A binder for this site had to handle greasy and charged chemistry side by side. On a helical face of the cell wall galactomannoprotein from Ophiocordyceps australis, hydrophobic side chains lay among small polar groups, acids and an arginine. Covering such a surface means displacing water, which is costly for any polar group left without a partner.

The target sequence: MKFFSQLTAVCLATGAYAAALVPRDAQTIKDVLGRVQGGVDNLDGTVKQFNGDVGPILSSADSLVATIRTGSDDVRNTAPVTDLNDAFSILGPVDELKQHVRTLADDFNAKKNDVSSAKQCGTTRGKLDDIGTNTKTLIDLIVSKVPPSTQGIARDRGKQITDILDEVKANYAADKCVDA

The starting design, a 64-residue minibinder: NHEEEEAGGEESERERERRLMRSTIRFMEMHLEENRDKMSEEEREKVEQMFRDKKEEFEAKFGQ

This is the structural model for those sequences.
């Protein structure tokens, strides 16, 4: 036990036991990104299958928001990532999520006229806003957990996701998606 | 360069690991390219060593 006592001398209850209670770091963040990606893909499936009944879209959107909120709590509770190698390893999963969000956004855009015909523009816009707002919170939390020197890159890659979500929300704005 | 069969539509865990490790290497390279002149010599050498080590790890695991 090298500086051993450093762990125990932190004296605290912060501490040594809580190491088992606070999940490590980069893997927790990568797991959260993977769960959010799965929720994005589930929602995309319901958007692709939209047949006039928005129920499946609304349900899967709510599930995705819940997944994002739970993931944000997990990230909030994880220890900061201090290893640069670990920090860089988070950015690949962020780019992976971006590609899946792009697919979702493209599929929402392709269904806009069908959503208008179902008179669900406002409801769909509300869900896109919920997803976007919660995703921005998650991204900000992840950026806060990486070393300062990598935060610029992390923020830039995360912004690419939130820009896609802003774009699709804007395409469903009240003057762009009008109930038929 | 004809090969790559893939058993299903799903990327294997090994193929995903390969892609993600390559991505990590690209971000290290980007960090160096964008920040080399802003880094202290100590910081630059640390990141350059990480970059070389990760590339060696990639070659050892995936070859080529």
């Amino acid at each position: 036990m090298k500086f051993f006592s450093q762990l125990t001398a932190v004296c605290l209850a912060t501490g040594a036991y809580a190491a088992a209670l606070v999940p490590r770091d980069a893997q927790t963040i990568k797991d959260v990104l993977g769960r959010v990606q799965g929720g994005v893909d589930n929602l995309d499936g319901t958007v692709k299958q939209f047949n006039g009944d928005v129920g499946p879209i609304l349900s899967s959107a709510d599930s995705l928001v819940a997944t994002i909120r739970t993931g944000s709590d997990d990230v909030r509770n994880t220890a900061p990532v201090t290893d640069l190698n670990d920090a860089f390893s988070i950015l690949g999963p962020v780019d992976e999520l971006k590609q899946h969000v792009r697919t979702l956004a493209d599929d929402f855009n392709a269904k806009k006229n069908d959503v208008s015909s179902a008179k669900q523009c406002g409801t769909t816009r509300g869900k896109l806003d919920d997803i976007g707002t919660n995703t921005k919170t998650l991204i900000d939390l992840i950026v806060s957990k990486v070393p300062p020197s990598t935060q610029g890159i992390a923020r830039d890659r995360g912004k690419q996701i939130t820009d896609i979500l802003d774009e699709v929300k804007a395409n469903y704005a009240a003057d762009k998606c009008v109930d038929a | 360069n004809h090969e790559e069969e893939e058993a299903g539509g799903e990327e294997s865990e090994r193929e995903r690991e390969r892609r993600l490790m390559r991505s990590t290497i690209r971000f290290m390279e980007m960090h160096l390219e964008e920040n080399r002149d802003k880094m202290s010599e100590e910081e630059r050498e640390k990141v350059e060593q990480m970059f070389r080590d990760k590339k060696e790890e990639f070659e050892a695991k995936f070859g080529q």

Every structure and outcome here reflects how a prediction model saw the interface, and none was measured in a lab.

The binder's first helix made most of the initial contacts. Its Arg16 and Arg19 formed salt bridges with the target's Glu96, and its Leu20 lay over Gly92 and Pro93. Further along, Thr24, Met28 and His31 gathered around the target's Phe88, while Phe27 rested against Leu91, Ile153 and Arg157. The second helix contributed Met50 and Lys54. Each round changed the running best, initially this design.

Round one changed the binder's arginine 19 to glutamine, leucine 20 to isoleucine and phenylalanine 27 to tryptophan. The result was expected to be a far weaker binder, and the model could not place it reliably. Glutamine lacked the charge for a salt bridge with the target's Glu96, and tryptophan may have crowded Leu91 and Ile153, but the effects could not be separated.

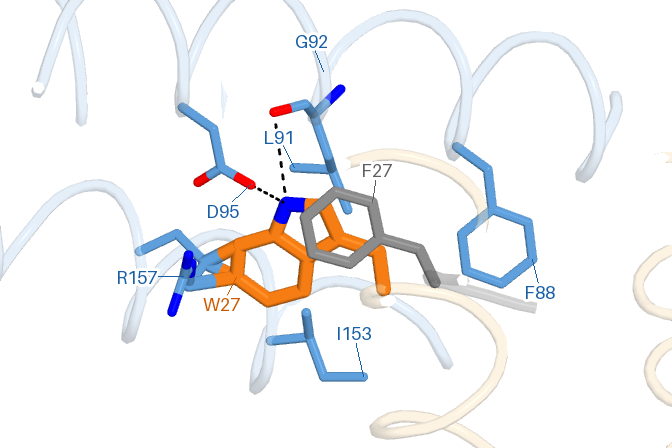
Phenylalanine 27 to tryptophan near the target's Leu91, Ile153 and Arg157, with the old side chain gray, the new one orange and target residues blue. Each close-up shows one of several predicted models, with close polar atoms joined by dashes; the text follows the consensus of the predictions, so the two can differ.

Round two took leucine 20 to lysine, histidine 31 to threonine and lysine 54 to glutamine. The modelled interface deteriorated sharply, leaving no dependable pose. Lysine brought a charge where leucine had covered the target's Gly92 and Pro93, and threonine removed the ring beside Phe88, Ser149 and Ile153. The binder's hydrogen bond from Lys54 to the target's Asn85 was also put at risk.

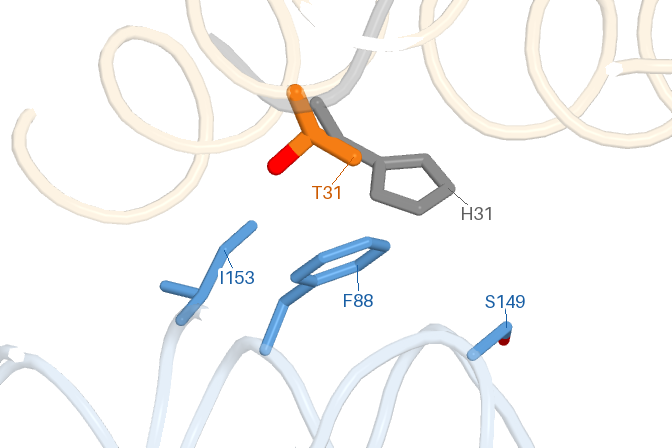
Histidine 31 to threonine, overlaid on the earlier pose, with the target's Phe88, Ser149 and Ile153.

Next came arginine 16 to histidine, threonine 24 to valine and methionine 50 to isoleucine. By the model, this variant was much less likely to bind, and its position was uncertain. Histidine, shorter and mostly neutral, was probably a poor substitute in the salt bridge to the target's Glu96. Isoleucine also offered less reach than the methionine that had touched Leu84, Asn85 and Phe88.

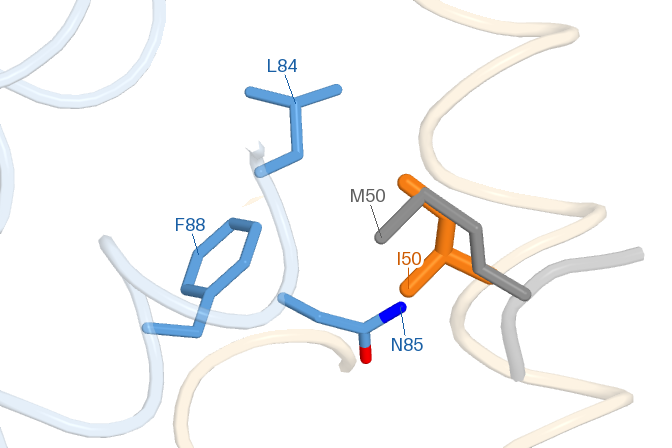
Methionine 50 to isoleucine beside the target's Leu84, Asn85 and Phe88.

In round four, leucine 20 to glutamine and methionine 28 to valine were together expected to hurt badly. No convincing complex emerged. Glutamine made the cover over the target's Gly92 and Pro93 more polar, while valine may have fallen short of Asn85 and Phe88, which methionine had reached.

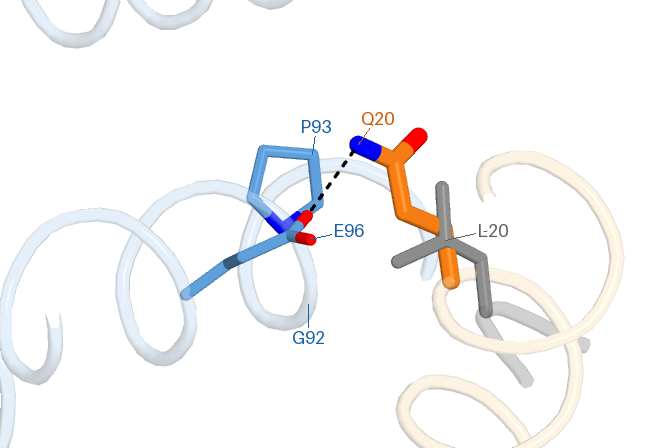
Leucine 20 to glutamine near the target's Gly92, Pro93 and Glu96.

Round five changed glycine 9 to lysine, and predicted binding stayed about the same. This binder loop position made no lasting contact with the target either way, so the added charge apparently had little to act on. The starting design remained the running best.

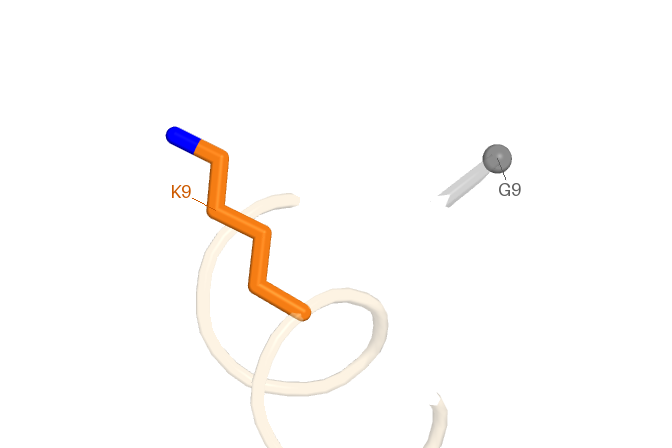
Glycine 9 to lysine, with the old binder overlaid on the new pose and no target residue close enough to draw.

Round six combined leucine 20 to phenylalanine, threonine 24 to phenylalanine and methionine 28 to glutamate. The variant was expected to be a much weaker binder and had no trustworthy placement. The new rings may have been too bulky against the target helix carrying Phe88, Gly92 and Pro93. Alternatively, glutamate may have been a poor replacement for methionine's nonpolar contact with Phe88.

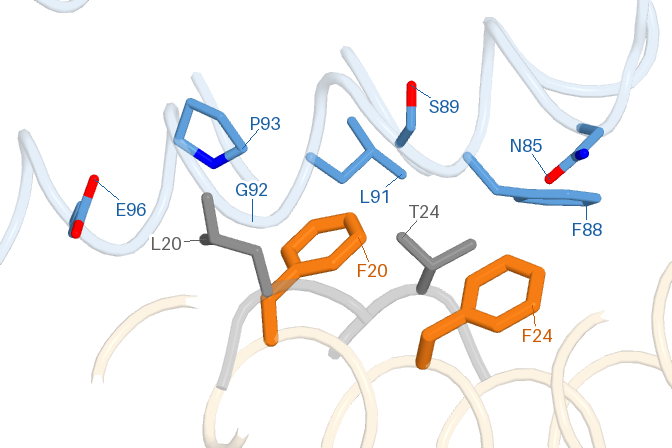
Leucine 20 and threonine 24 to phenylalanine, overlaid on the earlier pose, with target residues including Phe88, Gly92 and Pro93.

In round seven, histidine 31 to isoleucine made the design far less likely to bind, by the model. Histidine had fitted against the target's Phe88, Ser149 and Ile153, whereas the variant could not be docked with confidence. Because this change came alone, it showed that hydrophobicity was not enough here. A flat ring, a polar group or both seemed to matter.

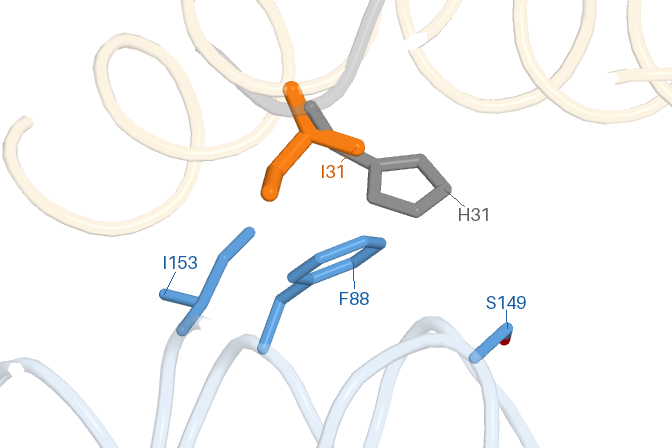
Histidine 31 to isoleucine, overlaid on the earlier pose, beside the target's Phe88, Ser149 and Ile153.

With leucine 20 to tyrosine and phenylalanine 27 to methionine in round eight, the modelled interface deteriorated. Tyr20 touched the target's Pro93 and Glu96 but no longer Gly92. Met27 kept Leu91 and Arg157 but lost Ile153, suggesting that a slender chain covered this patch less fully than a ring. The binder's Met28 also lost touch with the target's Asn85.

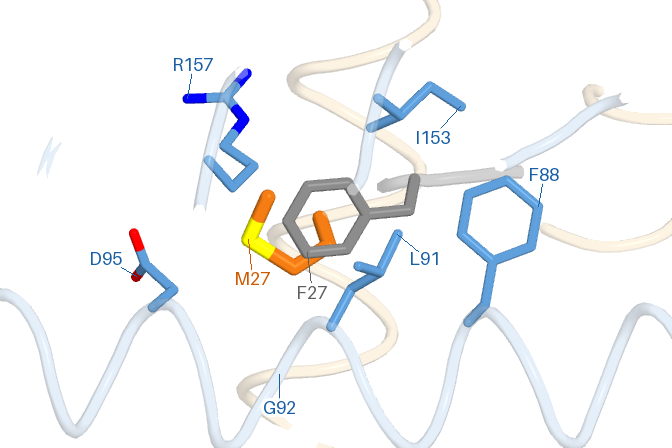
Phenylalanine 27 to methionine among target residues including Leu91, Ile153 and Arg157.

Round nine brought arginine 16 to tryptophan, phenylalanine 27 to tyrosine and histidine 31 to serine. The set was expected to hurt severely, and the binder's placement became unreliable. Tryptophan could not form a salt bridge with the target's Glu96, and serine left little to set against Phe88 and Ile153. Tyrosine preserved the ring at 27, but its own effect could not be read.

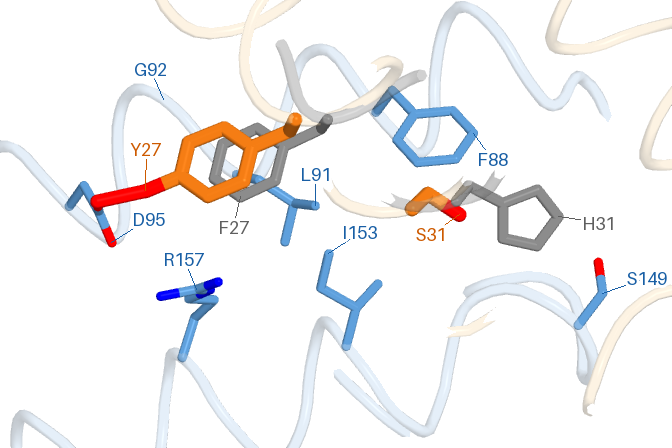
Phenylalanine 27 to tyrosine and histidine 31 to serine, with target residues including Phe88, Leu91, Ser149 and Ile153.

Round ten paired arginine 16 to lysine with histidine 31 to valine. A far weaker binder was predicted, with no settled pose. Lysine kept a positive charge for the target's Glu96, though without arginine's broad hydrogen-bonding tip. Valine resembled the isoleucine already tried at 31, so losing the ring beside the target's Phe88 might have been enough.

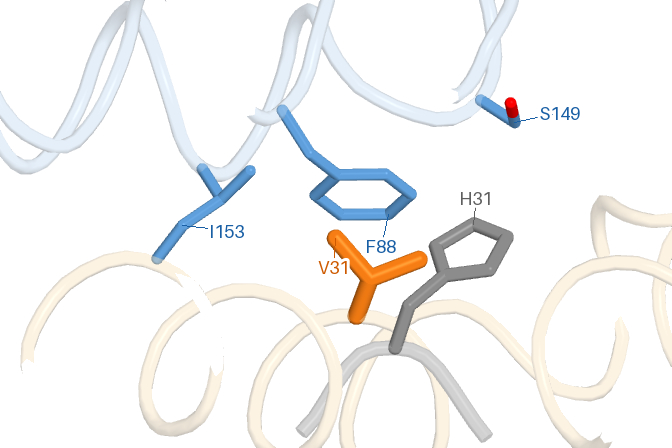
Histidine 31 to valine near the target's Phe88, Ser149 and Ile153.

Round eleven changed threonine 24 to aspartate, which was expected to help and gave a new running best. Threonine had rested on the target's Phe88, while aspartate only grazed Phe88 and Ser89. The binder's Leu20 traded Pro93 for Glu96, its Glu34 reached Ile153, and its Met28 lost Asn85. These shifts suggested a small resettling of the helix, but did not clearly explain the gain.

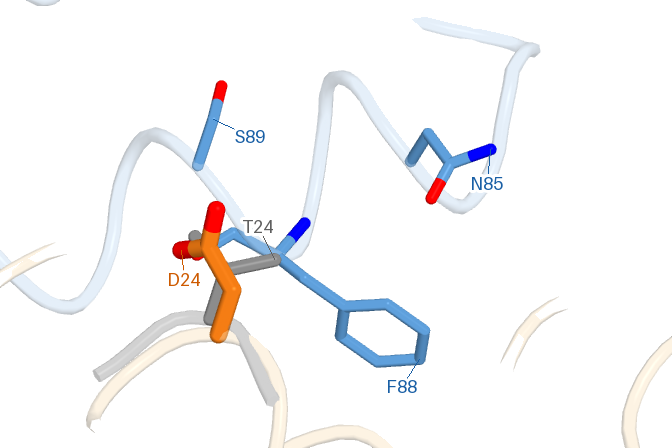
Threonine 24 to aspartate beside the target's Asn85, Phe88 and Ser89.

With Asp24 carried forward, round twelve changed arginine 16 to lysine, arginine 19 to leucine and phenylalanine 27 to valine. The modelled interface deteriorated drastically, and no credible arrangement remained. Both arginines paired with the target's Glu96 had been replaced, one by an uncharged residue. Valine was also probably too small to span Leu91, Ile153 and Arg157.

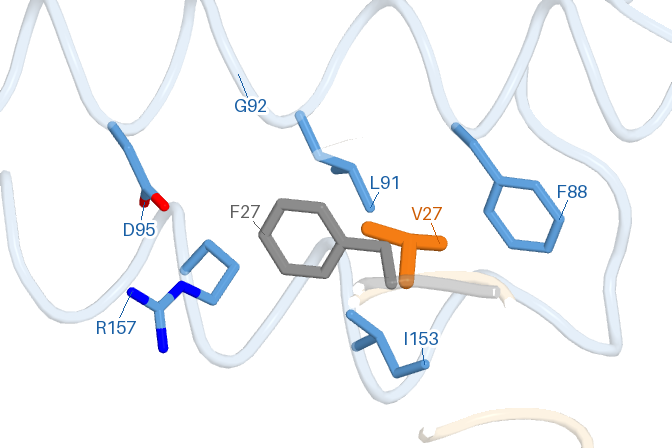
Phenylalanine 27 to valine, overlaid on the earlier pose, with target residues including Leu91, Ile153 and Arg157.

Arginine 19 to histidine and phenylalanine 27 to methionine followed in round thirteen. The model judged this design much less likely to bind and could not position it firmly. Methionine had previously missed the target's Ile153, and histidine was unlikely to preserve the salt bridge to Glu96. Either loss could have contributed.

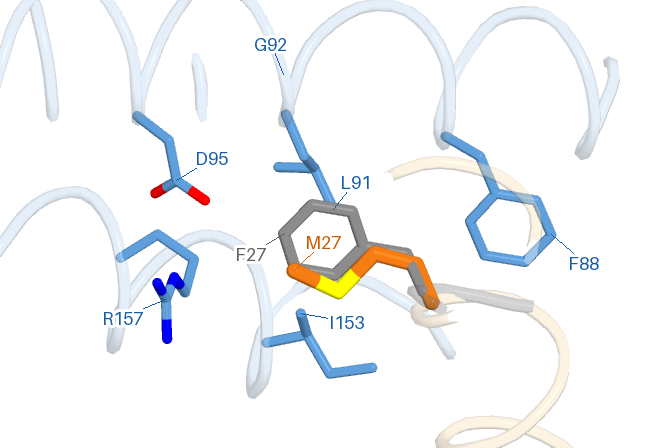
Phenylalanine 27 to methionine, overlaid on the earlier pose, near the target's Leu91, Ile153 and Arg157.

Round fourteen changed phenylalanine 27 to tyrosine and histidine 31 to tyrosine. The result was expected to be a stronger binder and became the running best. Tyr27 kept the contacts with the target's Leu91, Ile153 and Arg157, added Phe88, and formed hydrogen bonds to Asp95 and Arg157. Tyr31 retained Phe88 and Ser149, reached Leu84 and Thr150, and hydrogen-bonded to Ser149. A close approach between like charges, the binder's Glu11 and the target's Glu96, also disappeared.

Tyrosine plausibly suited both spots because its ring could cover nonpolar surface while its hydroxyl found a polar partner. Neither change could take sole credit, and Tyr27 had also appeared in the poorly rated variant of round nine, which lacked Arg16 and a ring at 31.

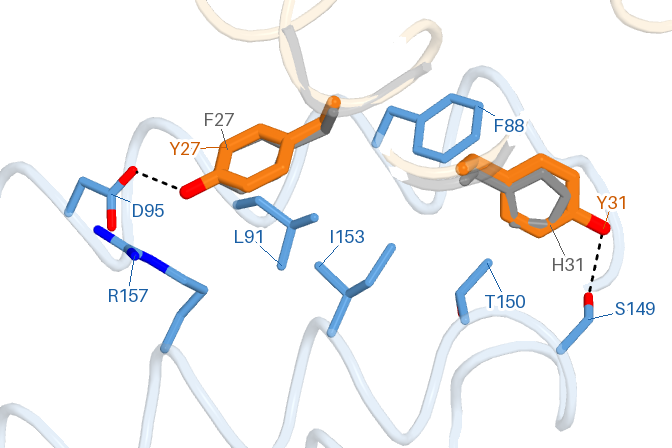
Phenylalanine 27 and histidine 31 to tyrosine, with target residues including Phe88, Asp95, Ser149 and Arg157.

Keeping both tyrosines, round fifteen changed glutamate 6 to proline, alanine 7 to proline and glycine 9 to lysine. The modelled interface was essentially unchanged, and the running best stood. Prolines restrict a backbone, but none of these binder loop positions held steady contact with the target before or after.

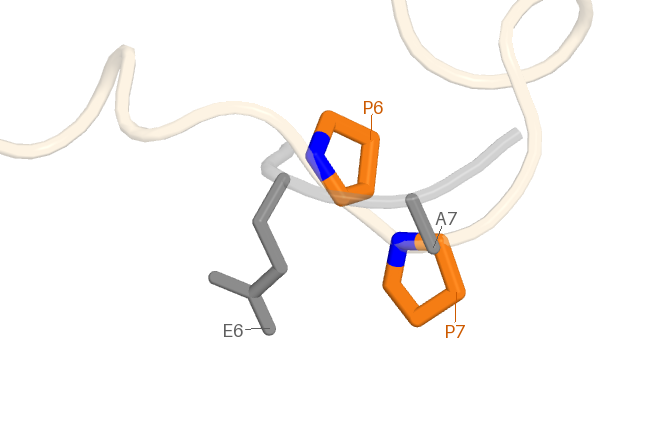
Glutamate 6 and alanine 7 to proline, with the old binder overlaid on the new pose and no target residue within drawing range.

Round sixteen combined alanine 7 to proline, methionine 50 to leucine and phenylalanine 51 to lysine. By the model, this design was more likely to bind, and all three changes were kept. Leu50 only brushed the target's Leu84 and Asn85, where methionine had sat more closely, and positions 7 and 51 stayed clear of the target. Meanwhile the binder's Val47 gained Phe88, Tyr31 gained Ile153, and Tyr27 lost Phe88. The benefit may have come indirectly, through repacking of the binder's helices.

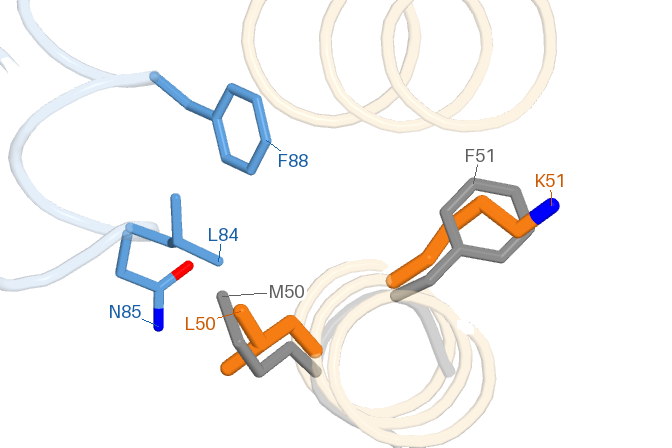
Methionine 50 to leucine and phenylalanine 51 to lysine, with the target's Leu84, Asn85 and Phe88.

Round seventeen changed tyrosine 31 to valine and leucine 50 to lysine. The pair was expected to hurt greatly, and the model lost confidence in the pose. Valine removed the ring against the target's Phe88, Thr150 and Ile153, along with the hydrogen bond to Ser149, echoing the earlier replacements lacking a ring at 31. The new charge near Leu84 may have added to the damage.

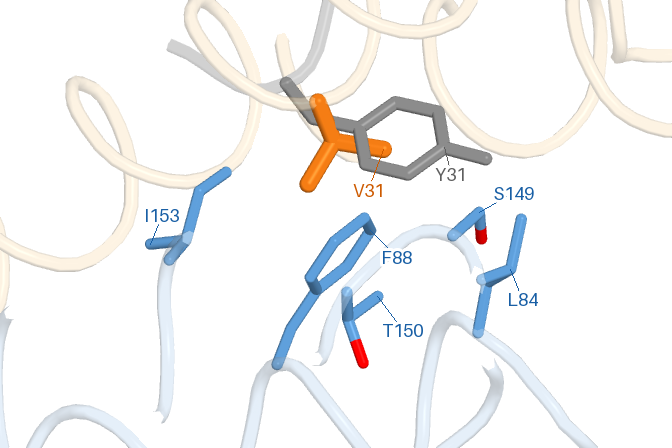
Tyrosine 31 to valine among the target's Leu84, Phe88, Ser149, Thr150 and Ile153.

The best design overall came from round sixteen, carrying Pro7, Asp24, Tyr27, Tyr31, Leu50 and Lys51. It was expected to be a far stronger binder than the start and had a confidently modelled interface, although its Glu11 again lay near the target's Glu96.

Its sequence: NHEEEEPGGEESERERERRLMRSDIRYMEMYLEENRDKMSEEEREKVEQLKRDKKEEFEAKFGQ

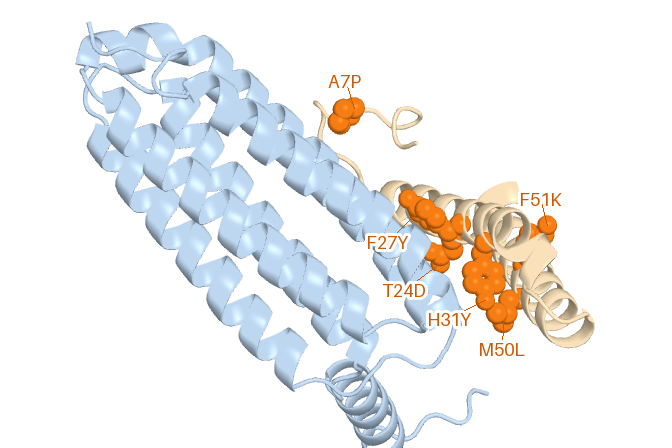
The final complex, with the target pale blue, the binder pale orange and side chains differing from the start as orange spheres.

For this target, the predictions favored aromatic rings with polar tips at binder positions 27 and 31. Tyr27 covered the target's Leu91 and Ile153 while hydrogen-bonding to Asp95 and Arg157, and Tyr31 lay against Phe88 and Ile153 while hydrogen-bonding to Ser149. They also favored keeping arginines at 16 and 19 for the target's Glu96, leucine at 20 over Gly92, and nonpolar Met28 and Val47 against Phe88, though these positions were never tested alone. Aspartate was preferred to threonine at 24 for unclear reasons, and changes at loop positions 6, 7 and 9 seemed to matter little. The clearest thing to avoid was a small or branched side chain in place of the ring at 31. Variants that gave up the ring at 27, either arginine or Leu20 also fared poorly in the predictions, always alongside other changes.